# Designing a minibinder against a Cof hydrolase

The binder covers a surface near the C-terminus of a Cof subfamily hydrolase (HAD superfamily, subfamily IIB) from Bacillales. There, a loop with exposed backbone and an aspartate adjoins a patch of aromatic side chains.

Target: MKVRALFIDMDGTLLNPSNTISCRNKKAIYRLINQGVKVFLATGRHYEVTVPYHKEMELKTPMICLNGAAIHDAVTGKIIQKKPVQLNEDKFHQLTADDPCNVLIHTPKGLYCKKSNEEIEYWTKVGQTPPRYIGDLRHADYQDVLKYSVRTGTQSPELSAQFKKEARIVEWNDGFEIMAPNVSKWEAIKSILHPFRISPNEAVAIGDGPNDIEMLRHVGTGVAMGNASNEVKAAADFVTGHHENDGLAEFIEHYLHISYESFVI

Starting 73-residue minibinder: GPSPADRLIAVLAAARDEYSRKHGIMLNAQPSPGATDEDVAEAERLLARLRAGEGEPFEIMLQLMDVRRRHDQ

A model of the two together, with the target as the first chain:
């Protein structure tokens, strides 16, 4: 099998618990790039908190952001593909109005949120971009919603089920995310690979979250992090170490060993 | 007796255990419902090579992954 592309999740995968890229992960990625492998970030994060790491790694590839709802150009950061979600807005706001439910709405023009908190302050600092709006979202003027994040603090299957007919849901321990039905990291990967003439069978994906399941299942080689749930691990071909122990680099180092052997013959 | 799919899972699990004793990477021994007797025989040959130290260990694990996936697509 020839690997021509690697898609890397950020939180719980590329990034350690301190939100930094370890020296070992960085070196392993650069060695793949030097062998001609195209390396892409594929994240649930929005562009502004993705691009600092893309720049740190000096990547020259498009960014898959918001679980594939947006693909951003490598150089300009402009959206080159977007897939907005269509919801009944009145229904959404009525169902999510109660405290302590926080709501985050990601658009091409910025972030709209019901409440500010430490996470929003962190994103503002990392992305150097404050939310476009904080307050009662029924009074906010937004268009082209790419992702809704509903933060209930717990699993909310009865609430999330209200949107499953019109949207794709990703469940988290502390809430859920809503995206257009045709949005996933896997769908974005297919869109990216086509112009490069790279087969999905020539791609590796590595991740840890429920939003990674489709890409891990459908790429040529799917790799789950040791910190992933059993459901995520079941979708992958390989399980590597925990992200605090450089599991990403651990897997890449096995691959580089084979690549050197193959070139000697 | 056990199905070819069940036998393939057992071979993949043995290969995973053999490989992970020396390395931190584990092959996921997932079901392959379309598995055949020929798939099992191929996986058994690959496991035997892995145990004998014949060839590159991770290349053998990639070949075992290909056997598992053969009927998924």
């Amino acid at each position: 099998m020839k690997v021509r592309a690697l898609f890397i999740d950020m939180d719980g995968t590329l990034l350690n618990p301190s939100n930094t890229i370890s020296c070992r992960n960085k070196k392993a990625i650069y060695r793949l790039i030097n062998q001609g492998v195209k390396v892409f970030l594929a994240t649930g994060r929005h562009y502004e908190v993705t691009v600092p790491y893309h720049k740190e790694m000096e990547l020259k590839t498009p960014m898959i952001c918001l679980n594939g709802a947006a693909i951003h150009d490598a150089v300009t950061g402009k959206i080159i593909q977007k897939k907005p979600v269509q919801l009944n807005e009145d229904k959404f706001h009525q169902l999510t109005a109660d405290d302590p439910c926080n709501v985050l709405i990601h658009t091409p023009k910025g972030l709209y949120c019901k409440k500010s908190n430490e996470e929003i302050e962190y994103w503002t600092k990392v992305g150097q971009t404050p939310p476009r709006y904080i307050g009662d979202l029924r009074h906010a003027d937004y268009q082209d919603v790419l992702k809704y994040s509903v933060r209930t603090g717990t699993q909310s299957p009865e609430l999330s089920a209200q949107f499953k007919k019109e949207a794709r849901i990703v469940e988290w321990n502390d809430g859920f995310e809503i995206m257009a039905p045709n949005v996933s990291k896997w769908e974005a990967i297919k869109s990216i690979l086509h112009p490069f003439r790279i087969s999905p069978n020539e791609a590796v994906a590595i991740g840890d979250g429920p939003n990674d399941i489709e890409m891990l299942r459908h790429v040529g080689t799917g790799v789950a992090m040791g910190n992933a749930s059993n459901e995520v691990k079941a979708a992958a071909d390989f399980v590597t170490g925990h992200h605090e122990n450089d599991g990403l680099a651990e897997f890449i180092e096995h691959y580089l060993h084979i690549s050197y052997e193959s070139f000697v013959i | 007796g056990p199905s070819p799919a069940d036998r393939l899972i057992a071979v993949l699990a043995a290969a995973r255990d053999e490989y992970s004793r020396k390395h931190g990477i584990m092959l996921n021994a997932q079901p392959s419902p379309g598995a055949t007797d020929e798939d099992v025989a191929e996986a058994e040959r690959l496991l035997a090579r892995l145990r004998a130290g014949e060839g590159e260990p991770f290349e053998i694990m990639l070949q075992l992954m290909d056997v598992r996936r053969r009927h998924d697509q």

Binder residues 25–30 follow the target around Asp237, Phe238 and Val239, with helix 3 alongside, while the binder's Tyr19 and His23 meet the target's His254. All structures and outcomes here come from computation, not experiment. Each design adds its binder substitutions to the best design so far and is compared with it.

## Design 1

What does E59D+R69Q do in helix 3?

Result: The pair is predicted to be damaging, and the starting design stays. Glu59 only grazes the target's Ile258, whereas Arg69 forms a salt bridge with Asp237 and hydrogen-bonds to Val219's backbone. Losing that charge may matter, but the variant cannot be placed reliably and neither substitution is isolated.

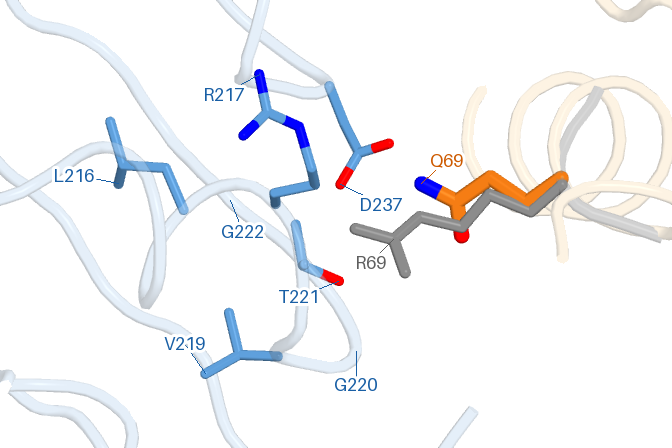
R69Q, overlaid on the earlier pose, near the target's Val219 and Asp237, with the old side chain gray, the new orange and target residues blue. Throughout, dashed lines are the polar contacts of just the one model drawn; some don't hold up in repeat predictions, and the text doesn't count them.

## Design 2

How does the loop substitution H23I fare?

Result: This design is expected to be a much weaker binder and is dropped. His23 rests against the target's His254, a ring pairing that branched isoleucine may be unable to imitate. No dependable pose emerges.

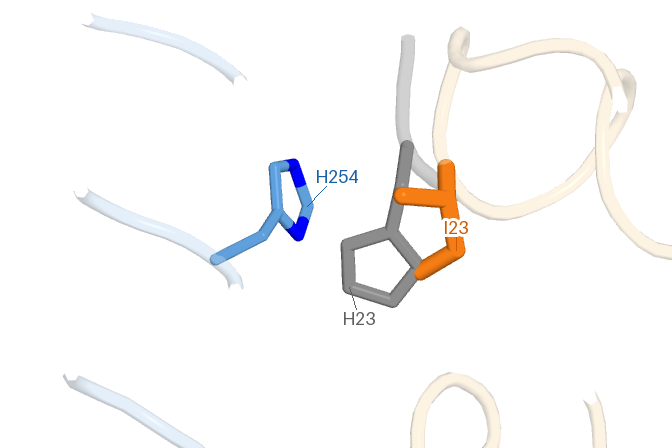
H23I beside the target's His254.

## Design 3

What follows from A29V, in the same loop?

Result: A29V is predicted to be highly advantageous and is carried forward. Neither alanine nor valine steadily touches the target, so contacts do not explain the gain. Valine might restrict the loop to a useful shape.

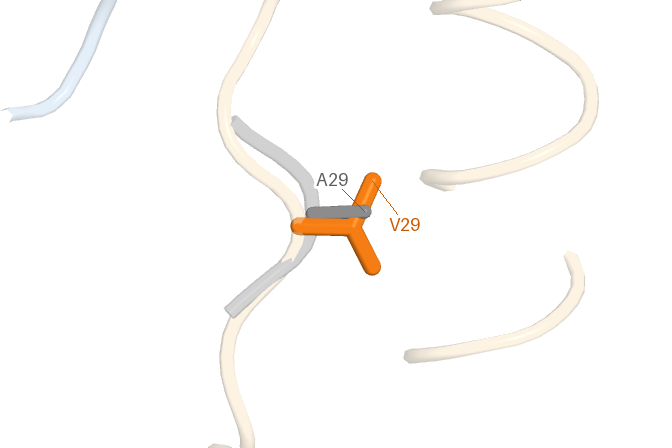
A29V, with no target residue near enough to draw.

## Design 4

How does helix 3 respond to R69Y?

Result: A much weaker binder is expected, so arginine stays. Arg69 pairs with the target's Asp237 and hydrogen-bonds to the backbone of Arg217, Val219 and Gly220. This oxygen-rich site probably suits a cation better than a neutral ring, though the variant's placement is uncertain.

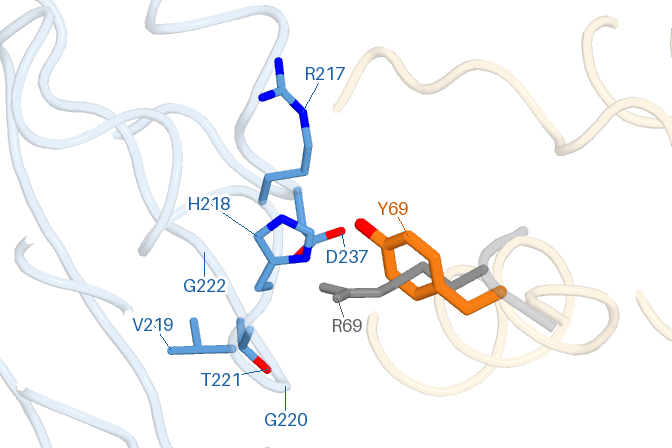
R69Y, overlaid on the earlier pose, near the target's Arg217, Gly220 and Asp237.

## Design 5

What happens with Y19E+R69Q, spanning helices 1 and 3?

Result: The combination is predicted to be very damaging and is discarded. Tyr19 touches and hydrogen-bonds to the target's His254; Glu19 bonds to Tyr255 instead. Gln69 hydrogen-bonds to Asp237 but loses arginine's salt bridge and backbone bonds. The binder shifts, and either substitution could be responsible.

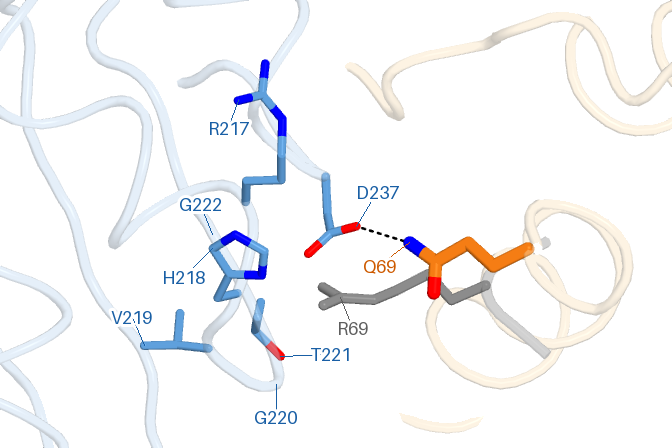
R69Q near the target's Val219, Gly220 and Asp237.

## Design 6

What is the effect of M26A+R69K, in the loop and helix 3?

Result: This design is expected to be a stronger binder and becomes the best so far. Like methionine, Ala26 bonds backbone to backbone with the target's Val239. Lys69 retains the Asp237 salt bridge and the Gly220 bond, though not those to Arg217 and Val219. No new contact explains the gain, and neither substitution can be credited alone.

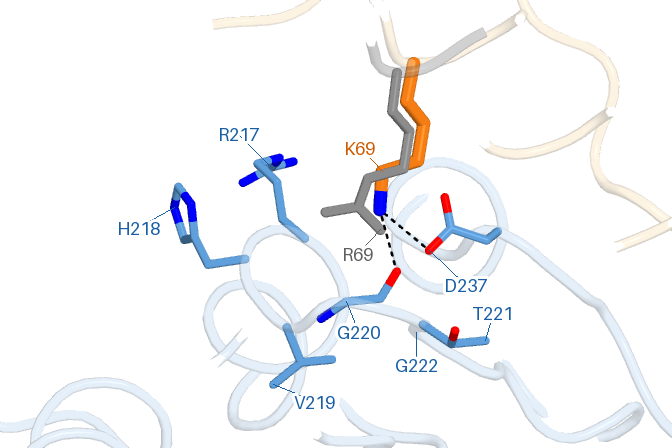
R69K near the target's Gly220 and Asp237.

## Design 7

How does the loop take L27Y+Q30F?

Result: Heavy damage is predicted, and both are dropped. Leu27 lies against the target's Phe238, and Gln30 hydrogen-bonds to Ala234's backbone. Tyrosine may crowd the first site, and phenylalanine's side chain cannot form that bond. With no reliable pose, both explanations remain tentative.

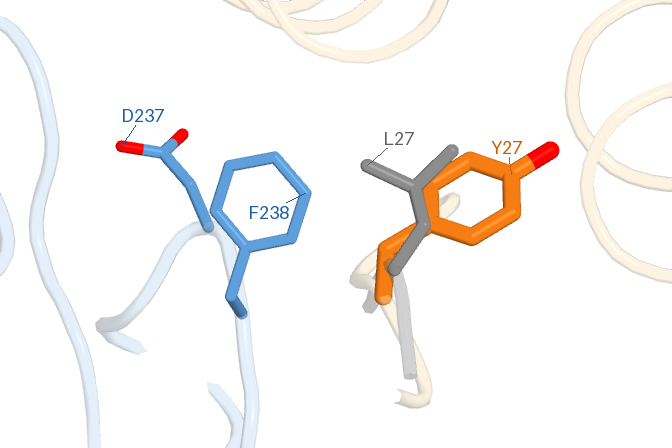
L27Y beside the target's Asp237 and Phe238.

## Design 8

What does E56G do in the loop before helix 3?

Result: It is expected to give a much weaker binder, so glutamate stays. Glu56 hydrogen-bonds to the target's His257 and touches Ile258, while glycine makes no lasting contact. The binder's Tyr19 and Leu62 also lose packing, suggesting that glutamate helps seat the wider interface.

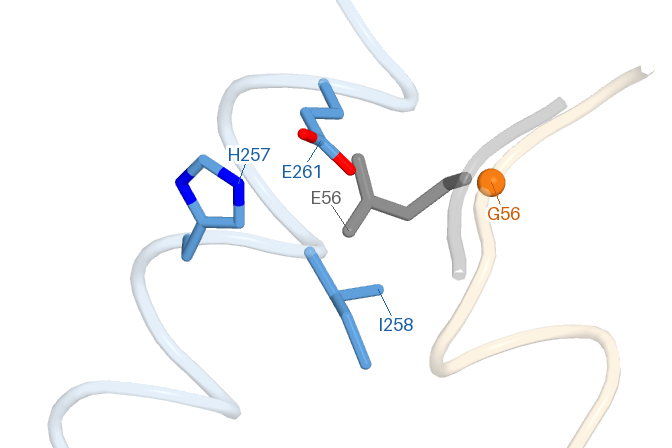
E56G near the target's His257, Ile258 and Glu261.

## Design 9

What comes of L62A in helix 3?

Result: L62A is predicted to be very damaging and is set aside. Leu62 nestles against the target's Phe238 and Tyr255. Alanine is probably too small to fill that hydrophobic space, although the variant has no trustworthy pose.

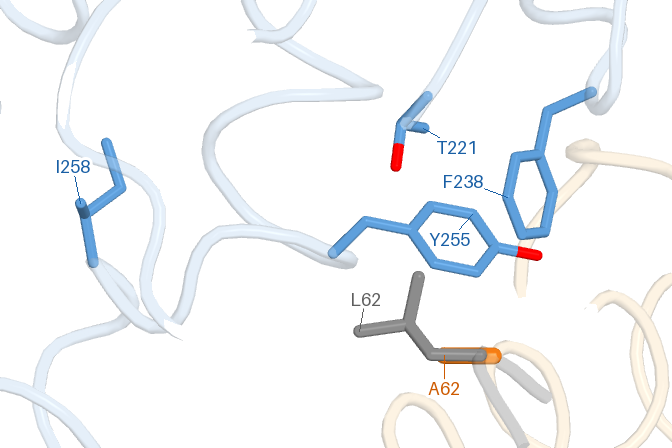
L62A near the target's Phe238 and Tyr255.

## Design 10

How does L62S fare at the same position?

Result: Again a much weaker binder is expected, and leucine remains. Serine gives up the target's Phe238 and Tyr255 and merely brushes Met1. Together with alanine, it suggests a need for nonpolar bulk here.

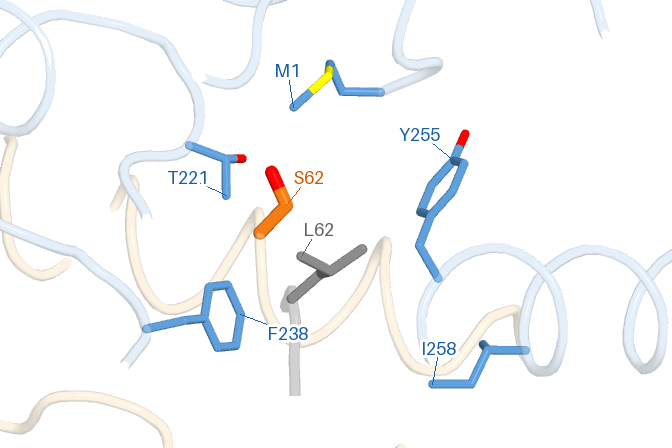
L62S near the target's Met1, Phe238 and Tyr255.

## Design 11

What is the effect of E56D in the loop?

Result: The substitution is predicted to be damaging and is not kept. Aspartate preserves the charge but loses the hydrogen bond to the target's His257, scarcely reaching it or Ile258. As with glycine, insufficient length is the likely cause.

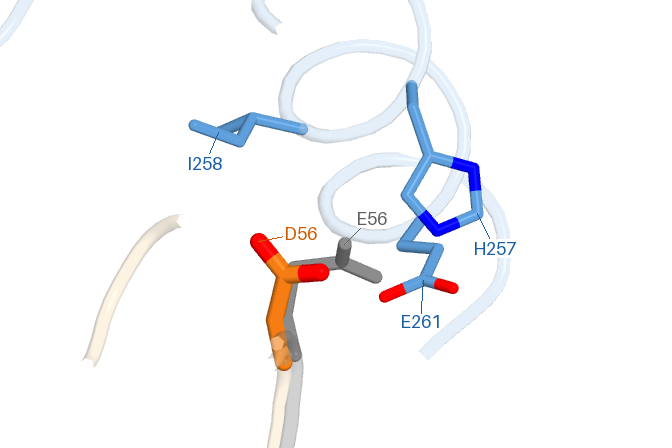
E56D near the target's His257 and Ile258.

## Design 12

What happens with the loop substitution A26Q?

Result: A26Q is predicted to be tolerated, with essentially no change, and alanine is retained. Both residues bond to the target's Val239 through the backbone, which probably leaves the side chain with little to do.

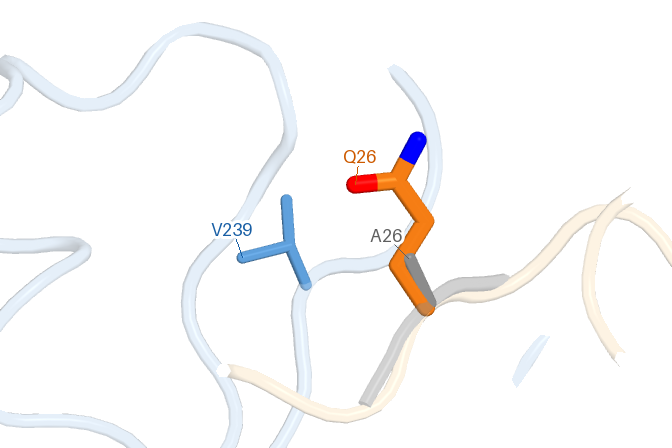
A26Q beside the target's Val239.

## Design 13

How does M65K fare in helix 3?

Result: A stronger binder is expected, and Lys65 is carried forward. Methionine lies against the target's Thr221, Asp237 and Phe238. Lysine still contacts the latter two and adds hydrogen bonds to Thr221 and Gly220's backbone. Its flexible stem and polar tip apparently suit this mixed surface, outweighing some contacts lost by the binder's loop.

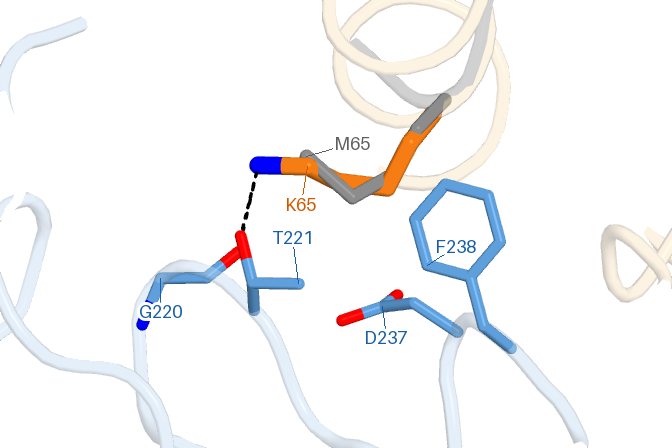
M65K among the target's Gly220, Thr221, Asp237 and Phe238.

## Design 14

What follows from A26G+K65F, in the loop and helix 3?

Result: The pair is predicted to be severely damaging and is discarded. Glycine could loosen the backbone that bonds to the target's Val239, and phenylalanine cannot make lysine's bonds to Gly220 and Thr221. The pose is uncertain, and this design cannot separate the two effects.

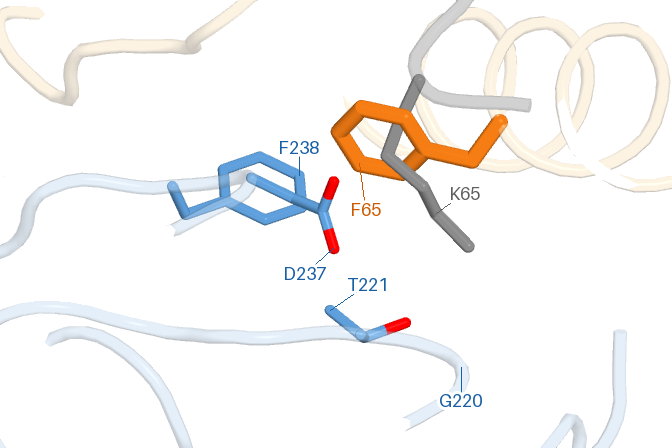
K65F near the target's Gly220, Thr221 and Phe238.

## Design 15

What does N28L do in the loop?

Result: This design is expected to be a weaker binder, so asparagine stays. Leucine keeps the backbone bond to the target's Asp237 and touches more surface, from Lys233 to Val239, but loses hydrogen bonds to the Ala234 and Ala236 backbone. Extra packing seemingly cannot compensate for leaving those polar groups unpaired.

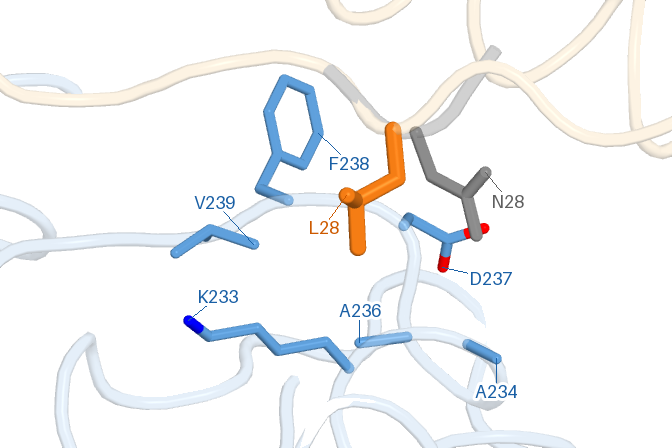
N28L near the target's Ala234, Ala236 and Asp237.

## Design 16

How does helix 1 respond to Y19H?

Result: Y19H is predicted to be damaging and is dropped. Tyrosine both touches and hydrogen-bonds to the target's His254, whereas histidine makes no stable contact, probably because it is shorter. The binder's His23 also loses its hold on His254.

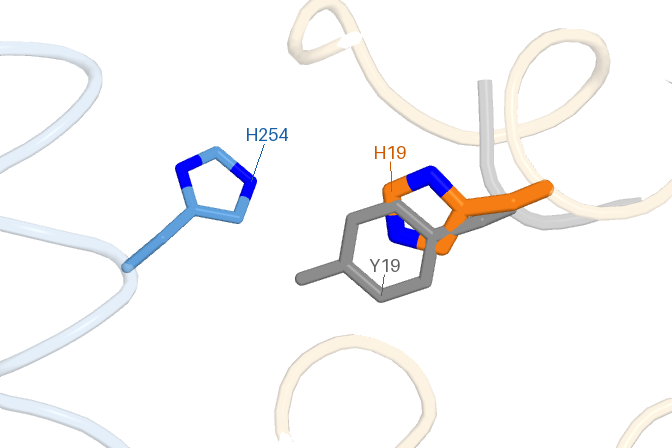
Y19H beside the target's His254.

## Design 17

What comes of K69D in helix 3?

Result: A far weaker binder is expected, and lysine stays. Lys69 pairs with the target's Asp237 and bonds to the Val219 and Gly220 backbone. Aspartate forfeits these and puts a negative charge beside Asp237, where repulsion is likely.

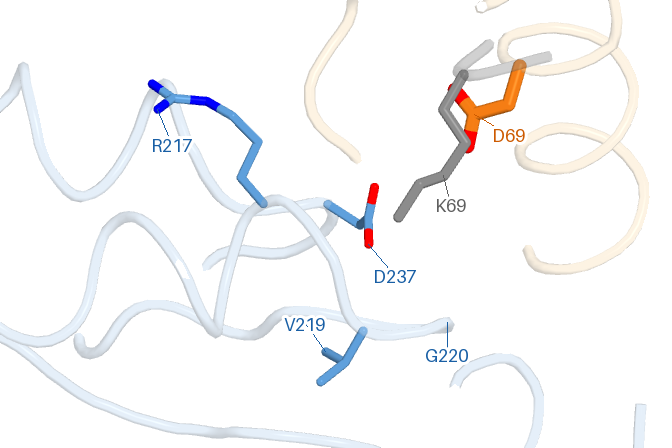
K69D near the target's Val219, Gly220 and Asp237.

## Design 18

What does K65F do on its own?

Result: It is predicted to be very damaging and is not adopted, so A26G is not needed for a loss like that of design 14. The ring cannot hydrogen-bond to the target's Gly220 or Thr221. Because methionine also lacks those bonds yet is accommodated, rigid bulk may contribute too, though no reliable pose confirms this.

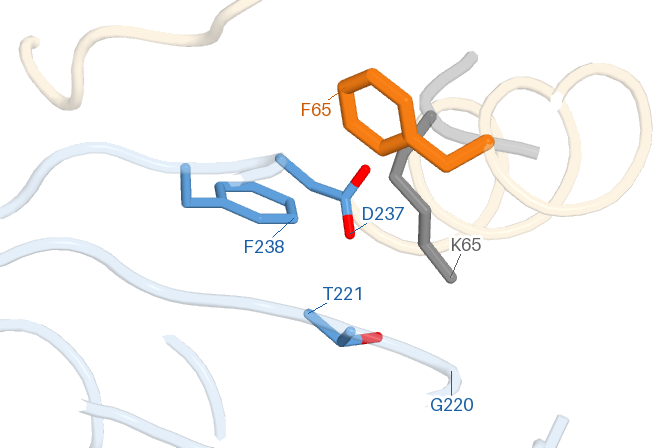
K65F near the target's Gly220, Thr221, Asp237 and Phe238.

## What this target wants

The best overall is design 13, carrying M26A+A29V+M65K+R69K. Its interface is confidently modelled, and it is expected to be a much stronger binder than the starting design.

Final sequence: GPSPADRLIAVLAAARDEYSRKHGIALNVQPSPGATDEDVAEAERLLARLRAGEGEPFEIMLQLKDVRKRHDQ

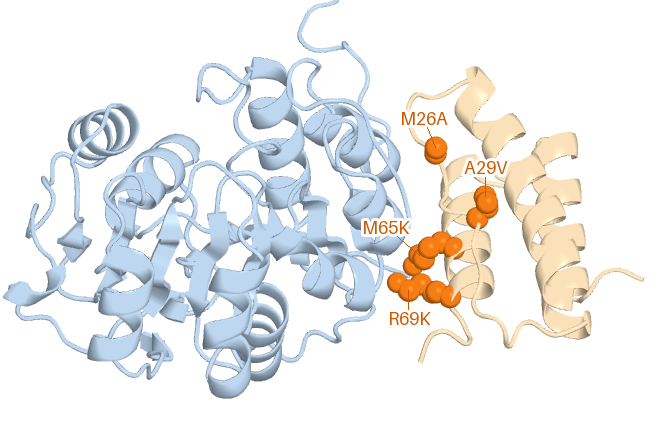
The final complex, with the target pale blue, the binder pale orange and side chains that differ from the start as orange spheres.

Around the target's Asp237 and the neighboring backbone, the predictions favor long, positive binder side chains: lysine at 65 and lysine or arginine at 69, alongside the salt-bridging Arg68. The aromatic patch around the target's Phe238 and Tyr255 calls for hydrophobic bulk, supplied by Leu62 with Leu27 and Phe58. The binder's Tyr19 and His23 suit the target's His254, and Glu56 has the length to reach His257.

In the binder's loop, the predictions favor hydrogen-bonding asparagine at 28 and, for reasons the contacts leave open, valine at 29. Position 26 works through its backbone and accepts alanine or glutamine. They argue against rings at 65 or 69, negative charge at 69, shorter residues at 19, 56 or 62, and aliphatic replacements at 23 or 28.